The binder covers a surface of loops and adjoining helices on the helicase ATP-binding domain of DEAD-box ATP-dependent RNA helicase 11 from Arabidopsis thaliana. It is an antibody Fv, mutated one residue at a time, with each mutant compared against the parent, the best design so far. All structures, and all gains, losses or ties in binding, are computed rather than measured.

Target sequence: IPILLAERDLMACAQTGSGKTAAFCFPIISGIMKDQHVERPRGSRAVYPFAVILSPTRELACQIHDEAKKFSYQTGVKVVVAYGGTPIHQQLRELERGCDILVATPGRLNDLLERARVSMQMIRFLALDEADRMLDMGFEPQIRKIVEQMDMPPRGVRQTMLFSATFPSQIQRLAADFMSNYIFL

Starting Fv: VH: QVQLVQSGAEVKKPGASVKVSCKASGYTFTDYLIHWVRQAPGQGLEWVGWINPRNGNTFYAQKFRGRVTMTRDTSISTAYMELSRLRSDDTAVYYCARLNPDSTGSSIAVDPWGRGTLVTVSS VL: QAVLTQPPSVSGAPGQRVTISCTGSSSSINPFLDVHWYQQLPGTAPKLLIYENNKRPSGVPDRFSGSKSGTSASLAITGLQAEDEADYYCQSVDKNTKEVVFGGGTQLTVL

Modelled complex:
Amino acid sequence: IPILLAERDLMACAQTGSGKTAAFCFPIISGIMKDQHVERPRGSRAVYPFAVILSPTRELACQIHDEAKKFSYQTGVKVVVAYGGTPIHQQLRELERGCDILVATPGRLNDLLERARVSMQMIRFLALDEADRMLDMGFEPQIRKIVEQMDMPPRGVRQTMLFSATFPSQIQRLAADFMSNYIFL
Amino acid sequence: QVQLVQSGAEVKKPGASVKVSCKASGYTFTDYLIHWVRQAPGQGLEWVGWINPRNGNTFYAQKFRGRVTMTRDTSISTAYMELSRLRSDDTAVYYCARLNPDSTGSSIAVDPWGRGTLVTVSS
Amino acid sequence: QAVLTQPPSVSGAPGQRVTISCTGSSSSINPFLDVHWYQQLPGTAPKLLIYENNKRPSGVPDRFSGSKSGTSASLAITGLQAEDEADYYCQSVDKNTKEVVFGGGTQLTVL
């Protein structure tokens, strides 16, 4: 938590465990509460979250969403989850009510970006949870499209957190590409 | 071959508007941001803003907010920049440039650039 | 709009090494933000020369190199050639405004 409150990028060895979700959610929620007075773009049907959390599976995305909602209790911070394998219209309706933290699987997030229903231009925080698993499942092209080819603020402007159980060369390359001068725990 | 082909030079009076076009070819237009940068005669580079051609979202430098509008037409792979209420100090070459595809993360480096469109504002 | 500071001009003889500095506030040049460099030959559009501090696009010779330390970045040109006579611009982003910022430019003269 102190590292994340110091606004440094973080690469951490963690798969799951009590406290991991809290470790990145509290700094994200705290940072968002400071920024709720920041004017978001008008004249668009897109939502402009301040944080996106990428997860390899629907189940993990829902788990993160449920924990983030608990940590955001009575803060006014709105958390939405988006994943594939269900009708998109339910997720679109929740998004239309506002979104500060978007927890998503990479495929569904790309779909929302393609539909111009989500924009990354206001992102202050990017988290990749179980990054090695996302790469093993073949999500690297989708993740790179979200981070490199969209309107997401560059590394050094956003705060990026990467959580992975293993650190093969693929993960090390991703960290070097997406983060600047990061702390490795 | 990746190219950004810009519209021709324009002469305008103060108070008028100008719309510059930038036609992309040789790559997937919607995959990369288009930046607009201007250069007044004998001066340096000044960033105007960018457009995300996938969804039409824009971000403008504070200096130009309220006077600039960036749009695109994905059916013809073309980005546009319109600057209104022109002043004599808006005289400049206006460049479009694509986000560098070899960048990692959300880099702001741009390549290639268009050849530029000279906009002259005089009474 | 924030500006990165560059010397207005530098010069060198053919074959020599020159460096061009680029300095800014900690919100624009720091260990976390990337710096990029452009070459603008007379009468032409800028061309990307160095990106992400020290990377060269395809076709840029290795006698061009970039570095960054603290709130300063540097472009080095070794083996100076007549065709290197151009204007050079550094570029970054301001962390606070999220706006792209350019240096004021440096005119390189080959003697």

Numbering is sequential along each chain. Binder residues are marked VH or VL, and unmarked residues belong to the target.

## Mutant 1

VH tryptophan 50, which rests against target Gln121 and Asp151, is mutated to lysine. Carrying this mutation, the binder is predicted to bind far more weakly than the parent. It cannot be placed reliably on the target, suggesting that a flexible, charged chain is no substitute for the broad ring, even near an aspartate.

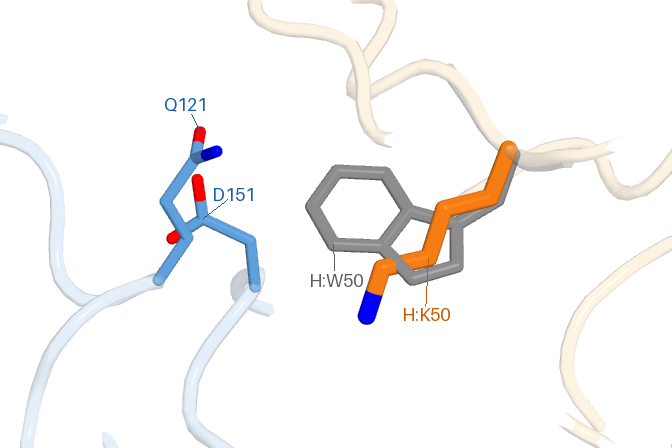
VH tryptophan 50 (gray) to lysine (orange), overlaid on the parent's pose, with target Gln121 and Asp151 in blue. Throughout, dashed lines are the polar contacts of just the one model drawn; the description keeps to bonds found in a majority of the models.

## Mutant 2

VH tryptophan 50 to leucine replaces the same CDR-H2 ring beside Gln121 and Asp151. The mutation pushes predicted binding sharply downward. Again no dependable binding orientation emerges. Hydrophobicity alone seems insufficient, and the tryptophan is retained.

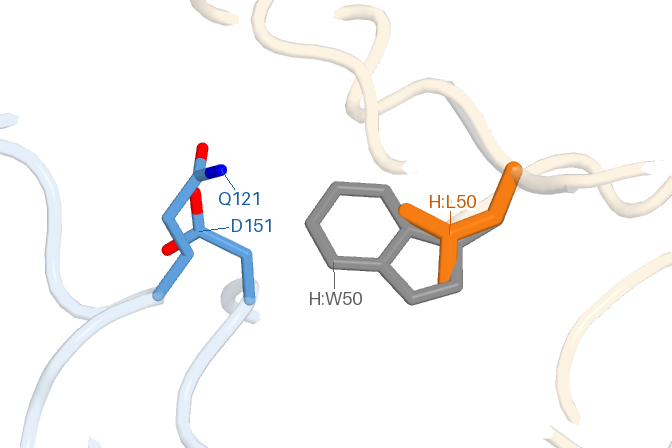
VH tryptophan 50 to leucine, overlaid on the parent's pose, with target Gln121 and Asp151.

## Mutant 3

VH asparagine 55, in CDR-H2 against Ala116, is changed to histidine. What follows is a predicted enhancement of binding, and this mutant becomes the parent. Histidine keeps the Ala116 contact, reaches Ser119 and hydrogen-bonds to the Val118 backbone. Nearby, VH Asn52 gains a hydrogen bond to Asp151, while VH Asn57 trades its bond to Ser119 for contact with Tyr48. The imidazole ring probably helps by adding surface while remaining polar.

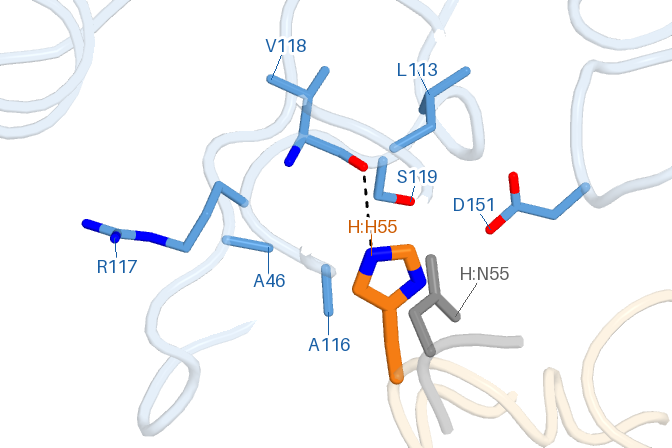
VH asparagine 55 to histidine, with target Ala116, Val118 and Ser119.

## Mutant 4

VH serine 106 to asparagine enlarges a CDR-H3 residue that only grazes Pro154 and Arg158. With the parent as the baseline, the mutation greatly lowers modelled affinity. Yet asparagine meets Glu148 and hydrogen-bonds to the backbones of Met150 and Met152, and VH Asp31 gains a salt bridge with Lys145. These added contacts do not explain the loss.

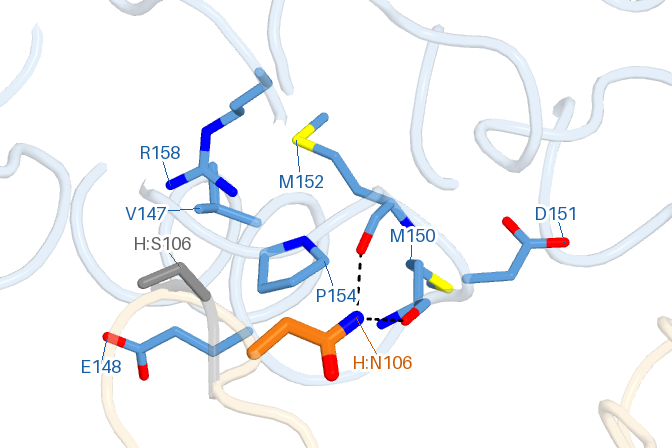
VH serine 106 to asparagine, with target Glu148, Met150 and Met152.

## Mutant 5

VL phenylalanine 32, in CDR-L1, is mutated to arginine. The phenylalanine lies against Arg8, Ser180 and Asn181, with a backbone hydrogen bond to Ser180. Carrying arginine, the binder improves on the parent in predicted binding and replaces it.

Arginine keeps the Arg8 and Ser180 contacts, forms a salt bridge with Asp9, touches Gly156 and hydrogen-bonds to the backbones of Glu7 and Arg158. Neighboring VL Pro31 gains contact with Asn181 and a backbone hydrogen bond to Ser180. A long, positive hydrogen-bond donor likely suits this cluster of oxygen atoms better than a nonpolar ring.

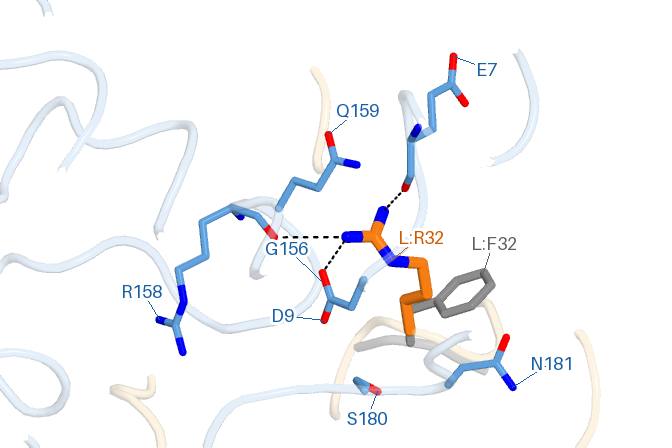
VL phenylalanine 32 to arginine, with target Glu7, Asp9, Arg158 and Ser180.

## Mutant 6

VH asparagine 52 to glutamate alters a CDR-H2 residue that touches Met150 and hydrogen-bonds to Asp151. The mutation drives computed binding steeply downward. No trustworthy bound arrangement is found, plausibly because glutamate removes a hydrogen-bond donor and brings negative charge close to Asp151.

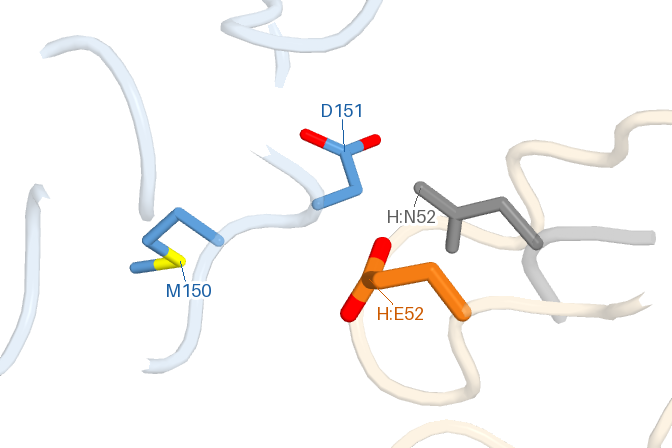
VH asparagine 52 to glutamate, with target Met150 and Asp151.

## Mutant 7

VH asparagine 57, a CDR-H2 residue hydrogen-bonded to Gln121 in the current parent, is changed to serine. Essentially no net effect on binding is predicted, and the parent stands. Serine bonds to Tyr48 instead, apparently an even exchange.

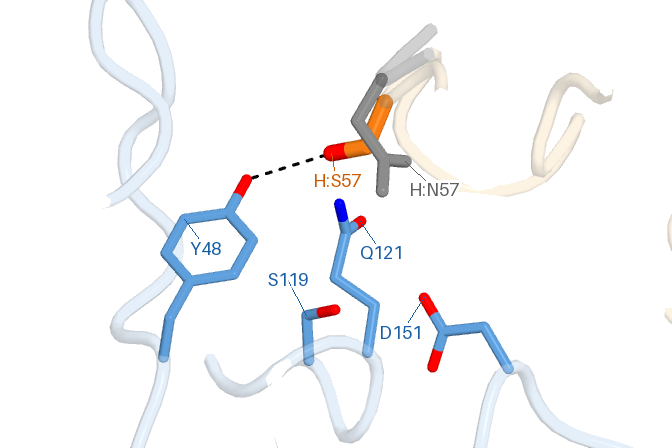
VH asparagine 57 to serine, with target Tyr48 and Gln121.

## Mutant 8

VH aspartate 31 to glycine removes a CDR-H1 side chain at a position that just brushes Met150. Relative to the parent, expected affinity stays near baseline, and the mutation is not kept. Glycine makes no persistent target contact, while VH Asn57 switches its hydrogen bond from Gln121 to Tyr48. The aspartate seems to contribute little.

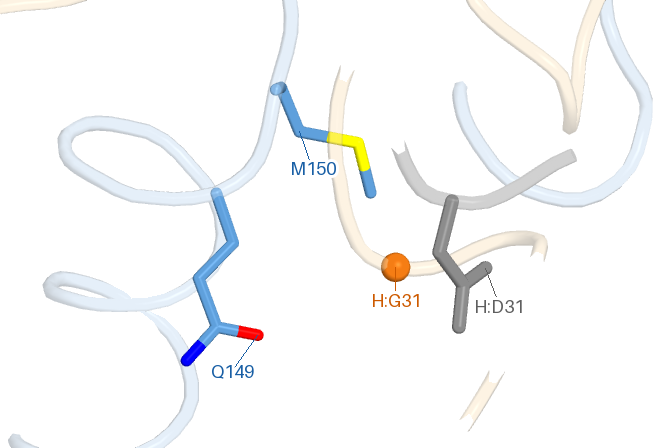
VH aspartate 31 to glycine, with target Gln149 and Met150.

## Mutant 9

VH serine 106 is mutated to threonine. In this parent, serine rests on Met152 and hydrogen-bonds to Arg158 and the backbones of Met152 and Pro153. Carrying threonine, the binder is about unchanged in predicted binding, so serine stays. Threonine only skims Pro154, which suggests that those bonds are dispensable. Given the asparagine result, compact size or a hydroxyl group may matter more than particular partners.

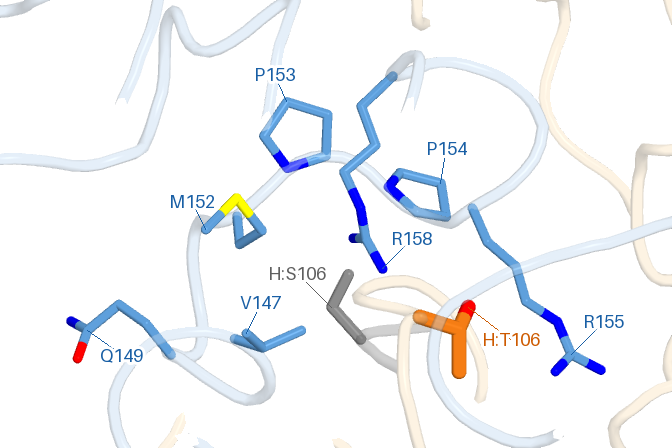
VH serine 106 to threonine, with target Met152, Pro153, Pro154 and Arg158.

## Mutant 10

VH aspartate 31 to threonine revisits the marginal contact with Met150. The mutation moves computed binding in neither direction to any real degree, and the parent is kept. Threonine leans on Gln149, and VH Asn57 leaves Gln121 to touch and hydrogen-bond to Tyr48. Extra contact at this edge appears to be worth little.

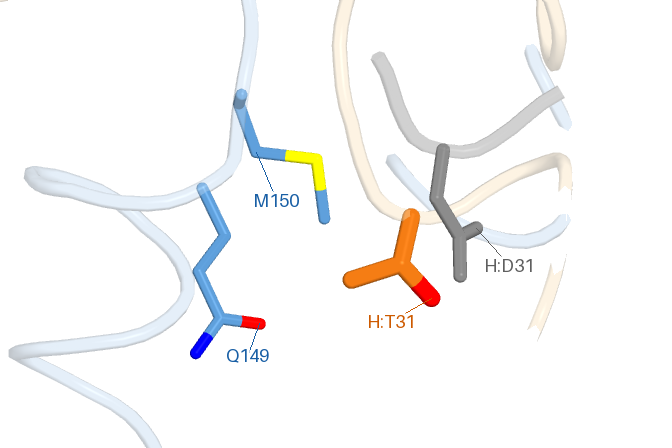
VH aspartate 31 to threonine, with target Gln149 and Met150.

## Mutant 11

VH leucine 33, in CDR-H1 against Met150 and Asp151, is changed to histidine. The predicted result is stronger binding, and the mutant becomes the parent. Histidine hydrogen-bonds to Asp151. VH Asn52 now also presses against Asp151 and bonds to the Gln149 backbone, and VH Arg54 gains a salt bridge with Glu114. Meanwhile, VH His55 loses contact with Ser119, and VH Asn57 its bond to Gln121. A donor probably serves the Asp151 carboxylate better than a hydrocarbon does, though the neighboring shifts may contribute.

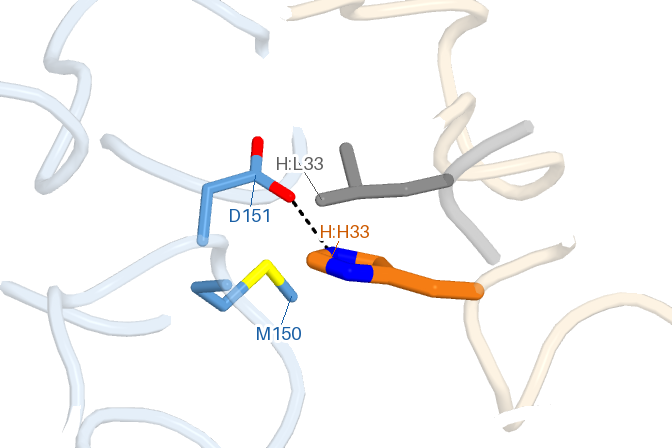
VH leucine 33 to histidine, with target Met150 and Asp151.

## Mutant 12

VL leucine 33 to phenylalanine enlarges a CDR-L1 residue seated on Gly156. Against the parent, the mutation lowers predicted affinity severely. The Fv has no well-defined position on the target, perhaps because the rigid ring cannot fit so close to the loop backbone.

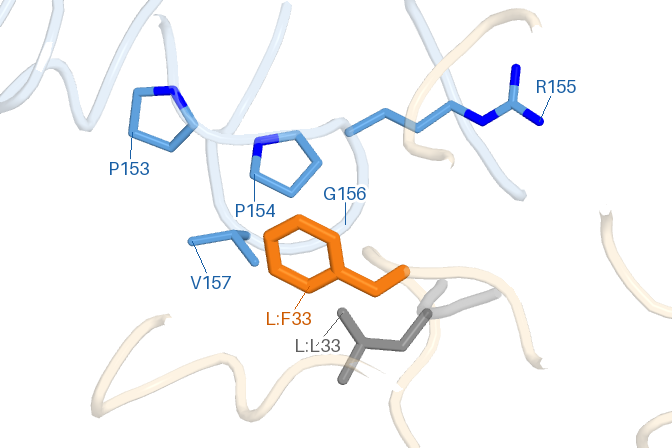
VL leucine 33 to phenylalanine, overlaid on the parent's pose, with target Pro153 through Val157.

## Mutant 13

VH aspartate 31, now in glancing contact with Gln149, is mutated to glutamine. With this mutation, the binder roughly matches the parent in modelled binding and does not displace it. Glutamine meets Gln149 just as lightly, consistent with a peripheral position.

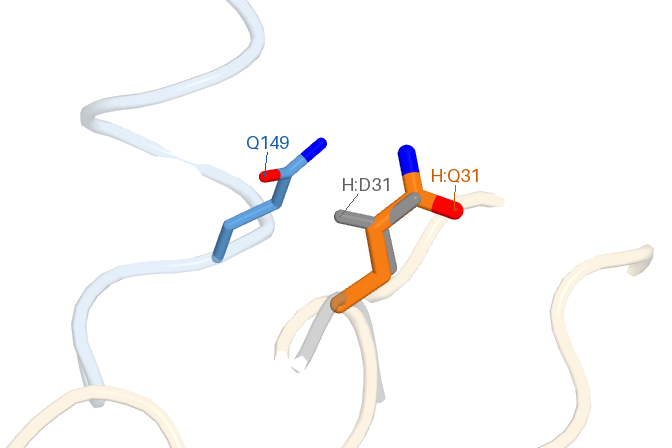
VH aspartate 31 to glutamine, with target Gln149.

## Mutant 14

VH asparagine 57 to phenylalanine replaces a residue that now hydrogen-bonds to Asp151. The mutation leaves predicted binding about where it is and is not adopted. The ring lies against Ala46, Ala116 and Ser119, and VL Leu33 gains contact with Val157. The new packing may offset the lost bond.

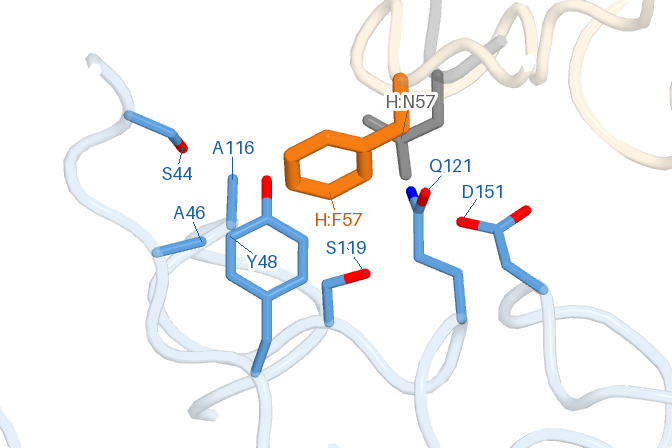
VH asparagine 57 to phenylalanine, with target Ala46, Ala116, Ser119 and Asp151.

## Final design

The best design combines VH asparagine 55 to histidine, VL phenylalanine 32 to arginine and VH leucine 33 to histidine. It is predicted to bind far better than the starting Fv, with a confidently modelled interface.

Final Fv: VH: QVQLVQSGAEVKKPGASVKVSCKASGYTFTDYHIHWVRQAPGQGLEWVGWINPRHGNTFYAQKFRGRVTMTRDTSISTAYMELSRLRSDDTAVYYCARLNPDSTGSSIAVDPWGRGTLVTVSS VL: QAVLTQPPSVSGAPGQRVTISCTGSSSSINPRLDVHWYQQLPGTAPKLLIYENNKRPSGVPDRFSGSKSGTSASLAITGLQAEDEADYYCQSVDKNTKEVVFGGGTQLTVL

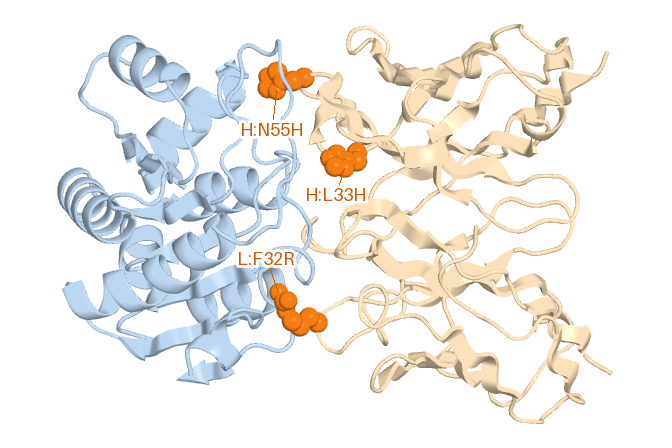
The final complex, with the target pale blue, the binder pale orange and the mutated side chains as orange spheres.

## What the target wants from a binder

The predictions favor hydrogen-bond donors at two target aspartates. Asp151 takes bonds from VH His33 and VH Asn52, with the large aromatic VH Trp50 alongside. Asp9 and nearby backbone oxygens suit the long, positive VL Arg32. The models also prefer a polar ring at VH 55 near Ala116, leucine at VL 33 over Gly156, and serine or threonine at VH 106. Salt bridges from VH Arg54 to Glu114, and from VL Asp34 and VL Glu52 to Arg155, appear in the final model but are untested by mutation.

VH 31 and VH 57 accept varied side chains without predicted benefit. The predictions argue against lysine or leucine at VH 50, glutamate at VH 52, asparagine at VH 106 and phenylalanine at VL 33. On this surface, they favor matching the local chemistry over simply adding contacts.